Mutating a nanobody against ribosomal protein cS23

The surface covered by this nanobody was a mostly helical patch on small ribosomal subunit protein cS23 from Euglena stellata, where two tryptophans and several aliphatic side chains lay among polar and charged residues. All structures and outcomes here were computed rather than measured, with each effect judged by comparing predicted interfaces.

Target sequence: MSSFILKFLWLEKSVAVGLDQKIGDRTTPVTEFFFWPQHDAWEEMKNFLEDKSWIDQSEVVILLNQITEVINYWQEKTELQKRDISHLTEKFPNVVFVGFD

Starting nanobody: QVQLQESGGGLVQPGGSLRLSCAASGFTFSSSAMSWVRQAPGEGREWVSGIQIFLGSTDYADSVKGRFTIARDNVKNTLYLLMDSLKSDDTAVYYCAKMRFKLIRTGEDSYDSWGQGTQVTVSS

Predicted starting complex, target first:
């Protein structure tokens, strides 16, 4: 059985999203990180997901909605507020923030 | 080339309603993010509402939440703003704007195309 895992880099001037695939106990990156707002990370991920005919459209929508929530949360913060990362894993329990143990 | 044309503005009494329309062409409407932005006389532009058209997800400025509704029609390539419970503070030129990115964002360089605007006047 496999599943997709969204991972994020949360930075003061960027948020980046990547996709991993989990098969059993192994997790393998399937994308590079796509960076917001230097690039349109949302569109880059949408194009990737829609290029894979075996991914259900309902799953594409679920993943893109989650990416939208994280990016929107990031961009509504000031640079100073972006430094406070203490609550992110609780707020977004279904994604991974890289470097948060 | 991107074309955006607003309509539906007018003079209305406080508490009244209007529906603004924005006819869009020259780009893939169904995958875009779009916004309504308003400008009162002598003021800067204020973001009002936005939509990610593919997802249907919407967002609103606090000043209009619960009163305004953004909507789209993918068949007609048309964006709407349904405005209820209008106040004198809502008096402005309302612009339809295409976002540069496929998500709603604010700040400098967030928009790549604008319509001509439609005047909404709420008389007190």
């Amino acid at each position: 059985m496999s599943s997709f895992i969204l991972k994020f880099l949360w930075l003061e001037k960027s948020v980046a999203v990547g996709l991993d695939q989990k098969i059993g106990d192994r997790t393998t990156p399937v994308t590079e990180f796509f960076f917001w707002p230097q690039h349109d990370a949302w569109e880059e991920m949408k194009n990737f997901l829609e290029d894979k005919s075996w991914i259900d459209q309902s799953e594409v929508v679920i993943l893109l909605n989650q990416i939208t929530e994280v990016i929107n949360y990031w961009q509504e913060k000031t640079e100073l507020q972006k430094r406070d990362i203490s609550h992110l894993t609780e707020k977004f329990p279904n994604v991974v923030f890289v470097g948060f143990d | 080339q991107v074309q955006l044309q607003e309509s539906g503005g007018g003079l209305v009494q406080p508490g009244g309603s209007l529906r603004l329309s924005c006819a869009a062409s020259g780009f893939t409407f169904s995958s875009s993010a779009m916004s309504w932005v308003r400008q009162a006389p002598g003021e800067g532009r204020e973001w009002v509402s936005g939509i990610q058209i593919f997802l249907g997800s919407t967002d609103y400025a606090d000043s209009v939440k619960g009163r305004f509704t953004i909507a789209r029609d993918n068949v007609k390539n048309t964006l709407y703003l349904l405005m209820d419970s209008l106040k004198s503070d809502d008096t402005a030129v309302y612009y339809c704007a295409k976002m540069r990115f496929k998500l709603i964002r604010t700040g400098e360089d967030s928009y790549d195309s604008w319509g001509q605007g439609t005047q909404v006047t709420v008389s007190s």

All mutations were in the nanobody, and each design was compared with the parent sequence, meaning the best one up to that point.

1. F54Y and L55S changed two CDR2 residues that both touched target Trp42 and Leu64, with Phe54 also reaching target Lys46 and Val61, and Leu55 target Asn65. Predicted binding under this pair was severely impaired. No reliable pose emerged, possibly because both replacements brought hydroxyls to a largely hydrophobic patch.

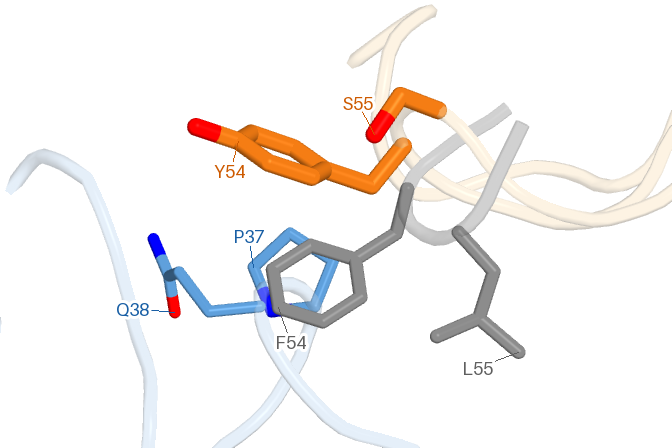
F54Y and L55S near target Pro37 and Gln38, with the parent overlaid on the new pose (old side chains gray, new ones orange, target residues blue). The close-ups each come from a single predicted structure, whose polar contacts are dashed; only those that persist from model to model count as bonds in the text.

2. K102S replaced a CDR3 lysine that hydrogen-bonded through its backbone to target Asp40, lay against Trp42 and formed a salt bridge with Glu43. With it applied, modelled binding was enhanced, and this became the parent sequence. Ser102 gave up Glu43 but kept the other contacts and added a hydrogen bond to Asp40. That short-range bond may have been worth more than a flexible lysine's salt bridge.

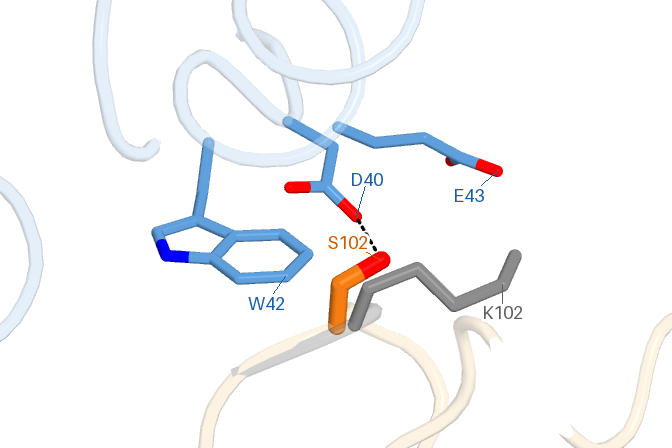
K102S beside target Asp40, Trp42 and Glu43.

3. S102R and R105M altered that serine and a CDR3 arginine resting on target Trp36 and Gln75. The calculations indicated that the pair strongly disfavored complex formation. The nanobody could not be placed with confidence. Losing the serine's bond to Asp40 may have contributed, but neither mutation was tested alone.

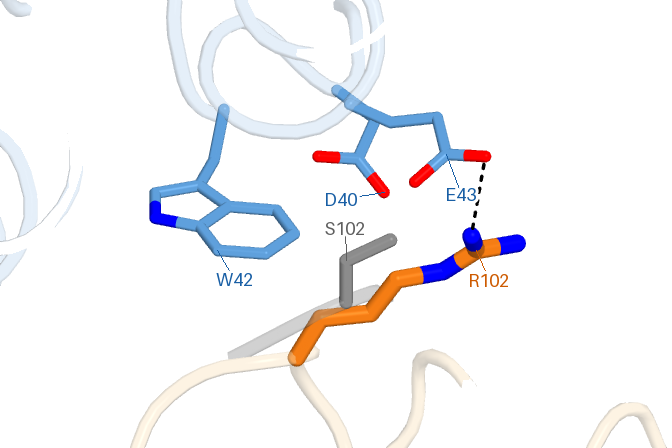
S102R with target Asp40, Trp42 and Glu43.

4. S102G and L103I removed the serine side chain at target Asp40 and reshaped a CDR3 leucine nestled among target Trp36, Trp42, Thr68 and Ile71. The result was a predicted regression from the parent sequence. Ile103 kept all four neighbors, whereas Gly102 retained only the backbone bond. Elsewhere, CDR2 contacts shifted, and binder Phe101 and Arg105 lost target Pro37 and Trp36, respectively. Glycine's flexibility or isoleucine's branching might have unsettled the loop.

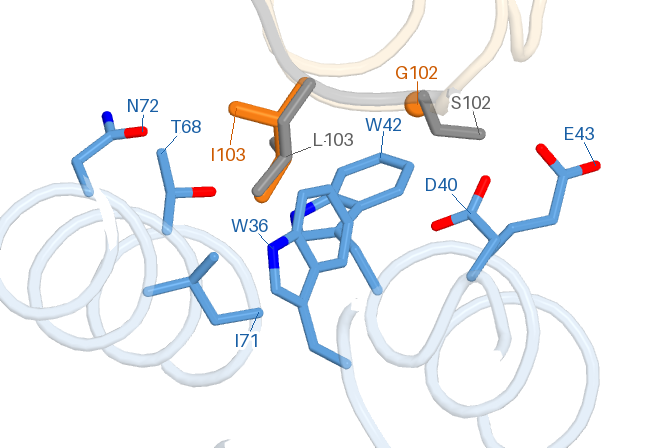
S102G and L103I among target Trp36, Asp40, Trp42, Thr68 and Ile71.

5. F101R and Y111F changed two CDR3 aromatics: Phe101 touched target Trp36, Pro37 and Asp40, while Tyr111 had no consistent partner. Predicted binding under these mutations was improved, and both were carried forward. Arg101 lay against target Trp36, His39 and Asp40 and hydrogen-bonded to the backbone of Pro37 and Gln38, while Phe111 still made no lasting contact. Arginine's ability to donate bonds to loop carbonyls offered a plausible explanation, although its effect was not isolated.

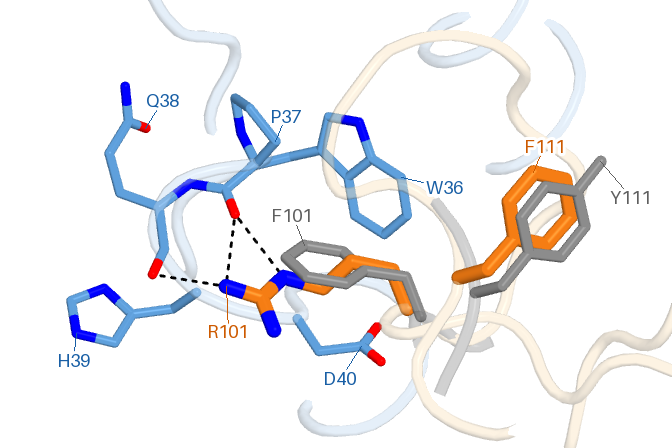
F101R and Y111F with target Trp36 through Asp40.

6. S31K and R101K put lysines in place of a CDR1 serine touching target Lys46 and the arginine bonded to the target loop. With both applied, binding was expected to be sharply reduced. No dependable pose was found. Lys31 may have repelled target Lys46, and Lys101 may have failed to reproduce arginine's spread of hydrogen bonds.

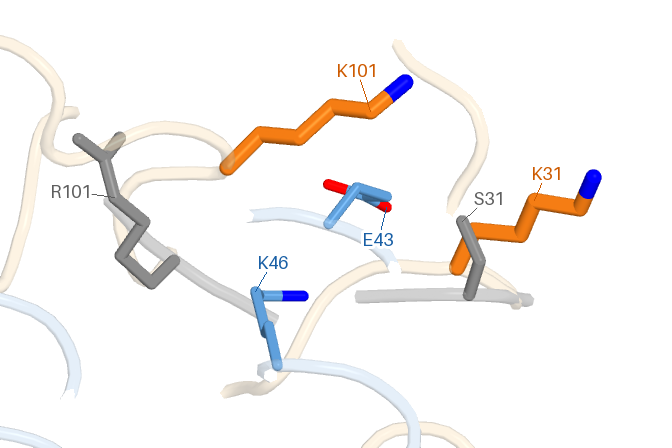
S31K and R101K near target Glu43 and Lys46, with the parent overlaid on the new pose.

7. F54T and L55I changed the CDR2 pair covering target Trp42 and Leu64. The calculations indicated that this heavily disfavored the complex. Its geometry was left uncertain, perhaps because two beta-branched residues could not cover the helical surface as phenylalanine and leucine had.

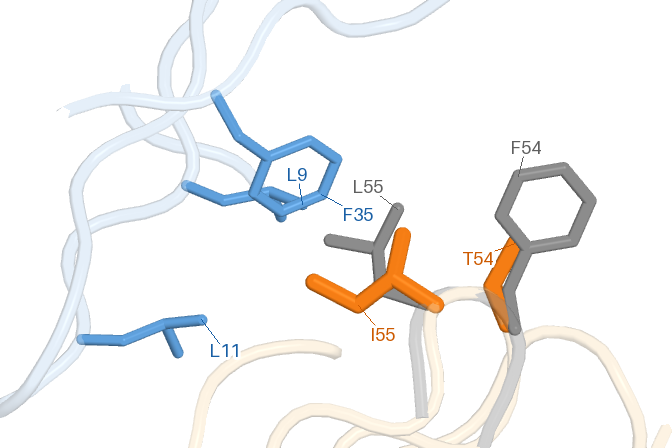
F54T and L55I near target Leu9, Leu11 and Phe35, with the parent overlaid on the new pose.

8. L103W enlarged the leucine seated between target Trp36, Trp42, Thr68 and Ile71. This was a large computed step back from the parent sequence. No convincing pose remained, suggesting that the indole was too bulky for the pocket.

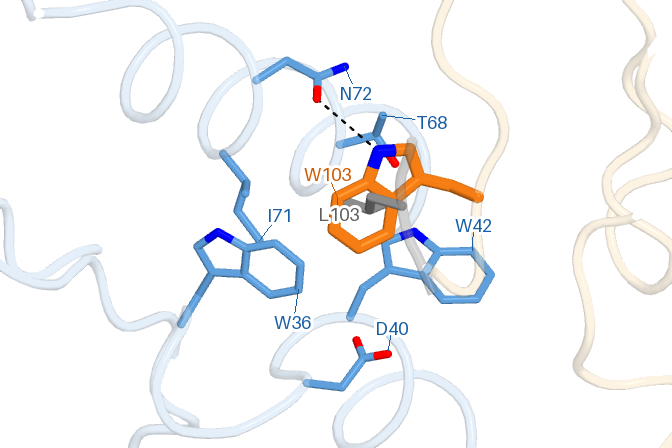
L103W among target Trp36, Trp42, Thr68 and Ile71.

9. L103Y swapped the same leucine, between the target's two tryptophans, for a phenol. Predicted binding under this mutation was greatly impaired. New contacts could not be assigned reliably, but a rigid ring with a polar tip probably fitted the hydrophobic pocket poorly.

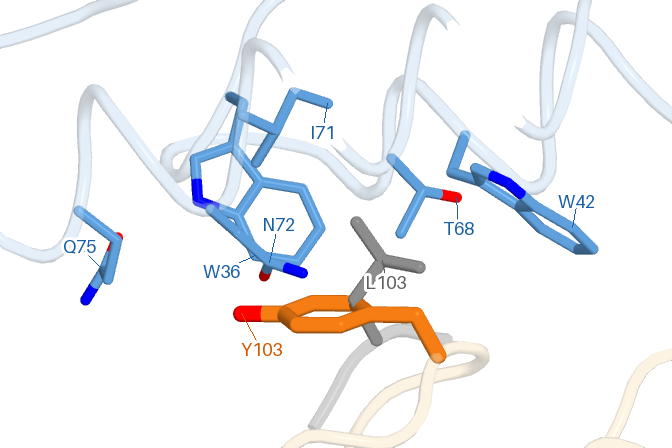
L103Y with target Trp36, Trp42, Ile71 and Gln75.

10. L103A trimmed that pocket-filling leucine to a methyl group. With it applied, modelled binding was much reduced. Again there was no trustworthy pose. Alanine presumably left a cavity, which, together with the aromatic results, suggested a narrow size preference.

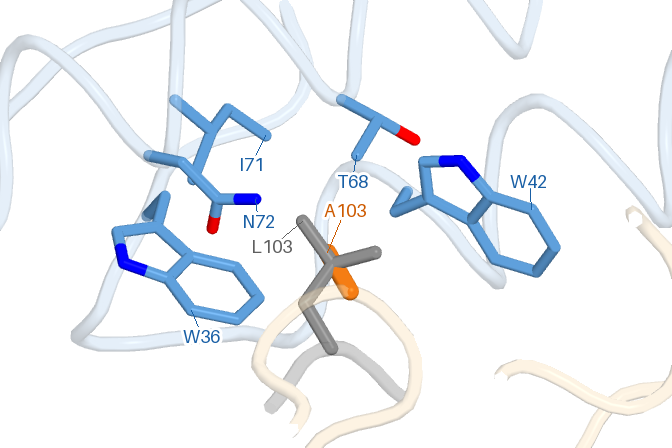
L103A among target Trp36, Trp42, Thr68 and Ile71.

11. S102K and R105W replaced the serine at target Asp40 and Trp42 and the arginine then touching target Gln75. The calculations indicated that complex formation was strongly disfavored, and the pose was unresolved. Lys102 had supported a defined interface in the starting nanobody, so Trp105 may have added to the cost of losing serine.

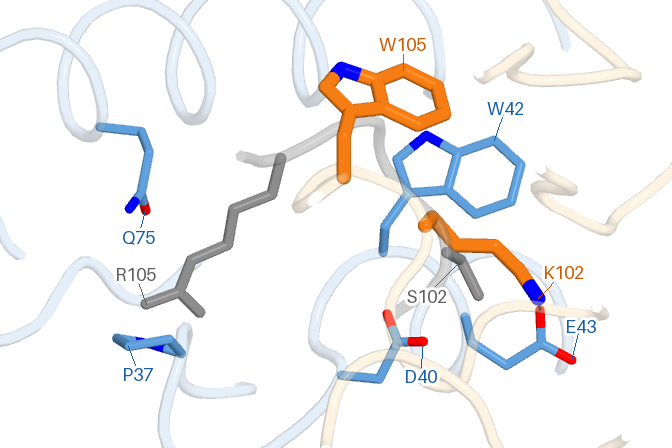
S102K and R105W with target Asp40, Trp42, Glu43 and Gln75.

12. S57R in CDR2 and T106K in CDR3 changed two residues without persistent target contacts. The pair was a predicted improvement on the parent sequence and was kept. Arg57 hydrogen-bonded to target Asn65, leaned on Thr68 and formed a salt bridge with Glu69. Lys106 found no regular partner, while binder Arg105 gained a hydrogen bond to target Gln75. Reaching the acidic helix edge probably helped, although the two mutations were not separated.

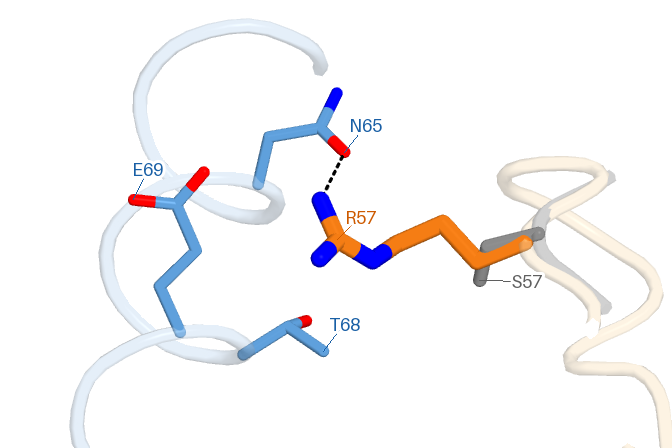
S57R beside target Asn65, Thr68 and Glu69.

13. R101P and L103F altered the arginine bonded to target Pro37 and Gln38 and the leucine between target Trp36 and Trp42. Computed binding under this pair was badly impaired, with no credible pose. Proline cannot donate hydrogen bonds, and phenylalanine may have crowded the pocket like the other aromatics.

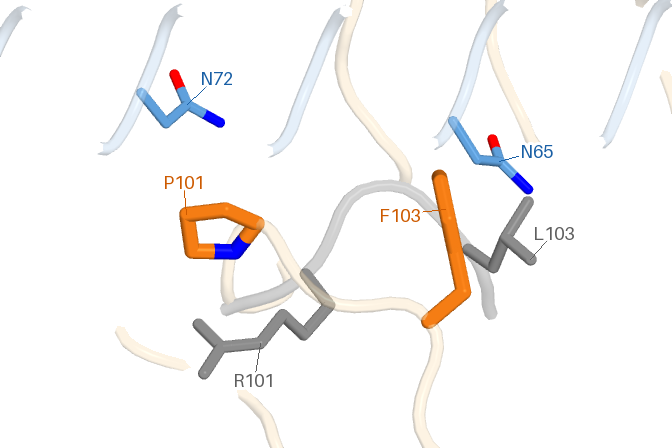
R101P and L103F near target Asn65 and Asn72, with the parent overlaid on the new pose.

14. R57N and R101Q put neutral amides in place of the arginines contacting target Glu69 and Asp40, respectively. With these applied, binding was predicted to be reduced. Asn57 kept only the bond to target Asn65. Gln101 touched target Trp36 and bonded to the backbone of Pro37 and His39, but lost Asp40. Binder Phe54 gained target Glu50, while binder Ile104 lost its backbone bond to target Gln75 and Arg105 left Trp36. Shorter, uncharged side chains seemed less suited to these acidic surroundings.

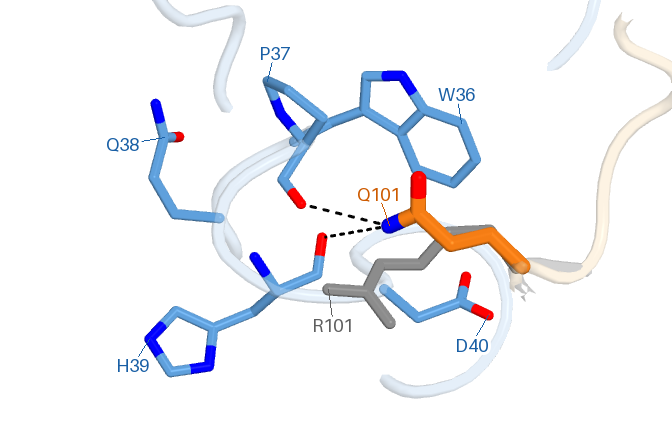
R101Q with target Trp36 through Asp40.

15. R101F and S102L replaced both residues hydrogen-bonded to the target loop from Pro37 to Asp40. The calculations indicated that this greatly disfavored complex formation, leaving no well-defined pose. Since Phe101 had been tolerated earlier, the likelier cause was a branched, nonpolar leucine beside the target's aspartate.

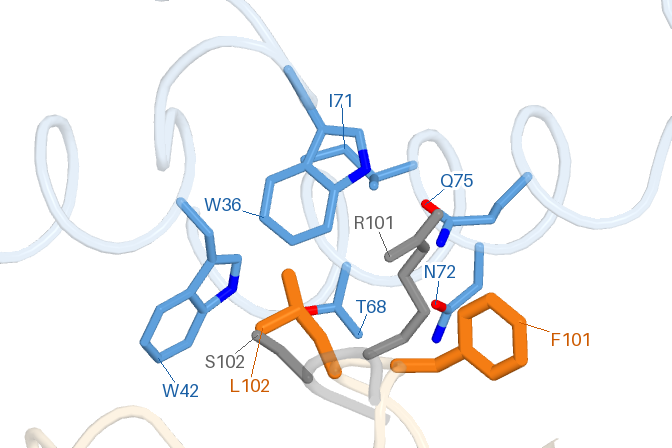
R101F and S102L near target Trp36, Trp42, Thr68 and Ile71, with the parent overlaid on the new pose.

The best overall was design 12, carrying S57R, F101R, K102S, T106K and Y111F. Its interface was confidently modelled, and its predicted binding was far better than the starting nanobody's.

Final sequence: QVQLQESGGGLVQPGGSLRLSCAASGFTFSSSAMSWVRQAPGEGREWVSGIQIFLGRTDYADSVKGRFTIARDNVKNTLYLLMDSLKSDDTAVYYCAKMRRSLIRKGEDSFDSWGQGTQVTVSS

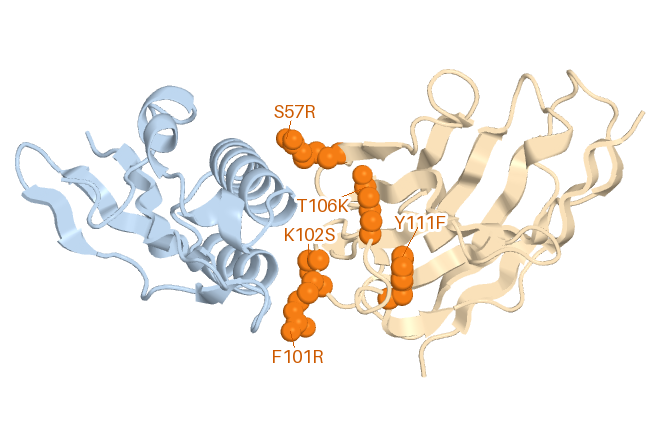
The final complex, with the target pale blue, the nanobody pale orange and side chains that differ from the start as orange spheres.

Against this target, the predictions favored a hydrophobic center with polar contacts around it. In the center, binder Leu103 sat between target Trp36 and Trp42, and binder Phe54 and Leu55 covered target Trp42 and Leu64. Around it, they favored arginine at binder position 101 for the target loop's backbone, a small hydrogen-bonding serine at 102 for target Asp40, and arginines at 57 and 105 for target Glu69 and Gln75. The clearest things to avoid were large aromatics or alanine at 103. On the less direct evidence of paired mutations, the predictions also argued against polar or beta-branched replacements at 54 and 55, bulk at 102, lysine at 31, and giving up any of the three arginines.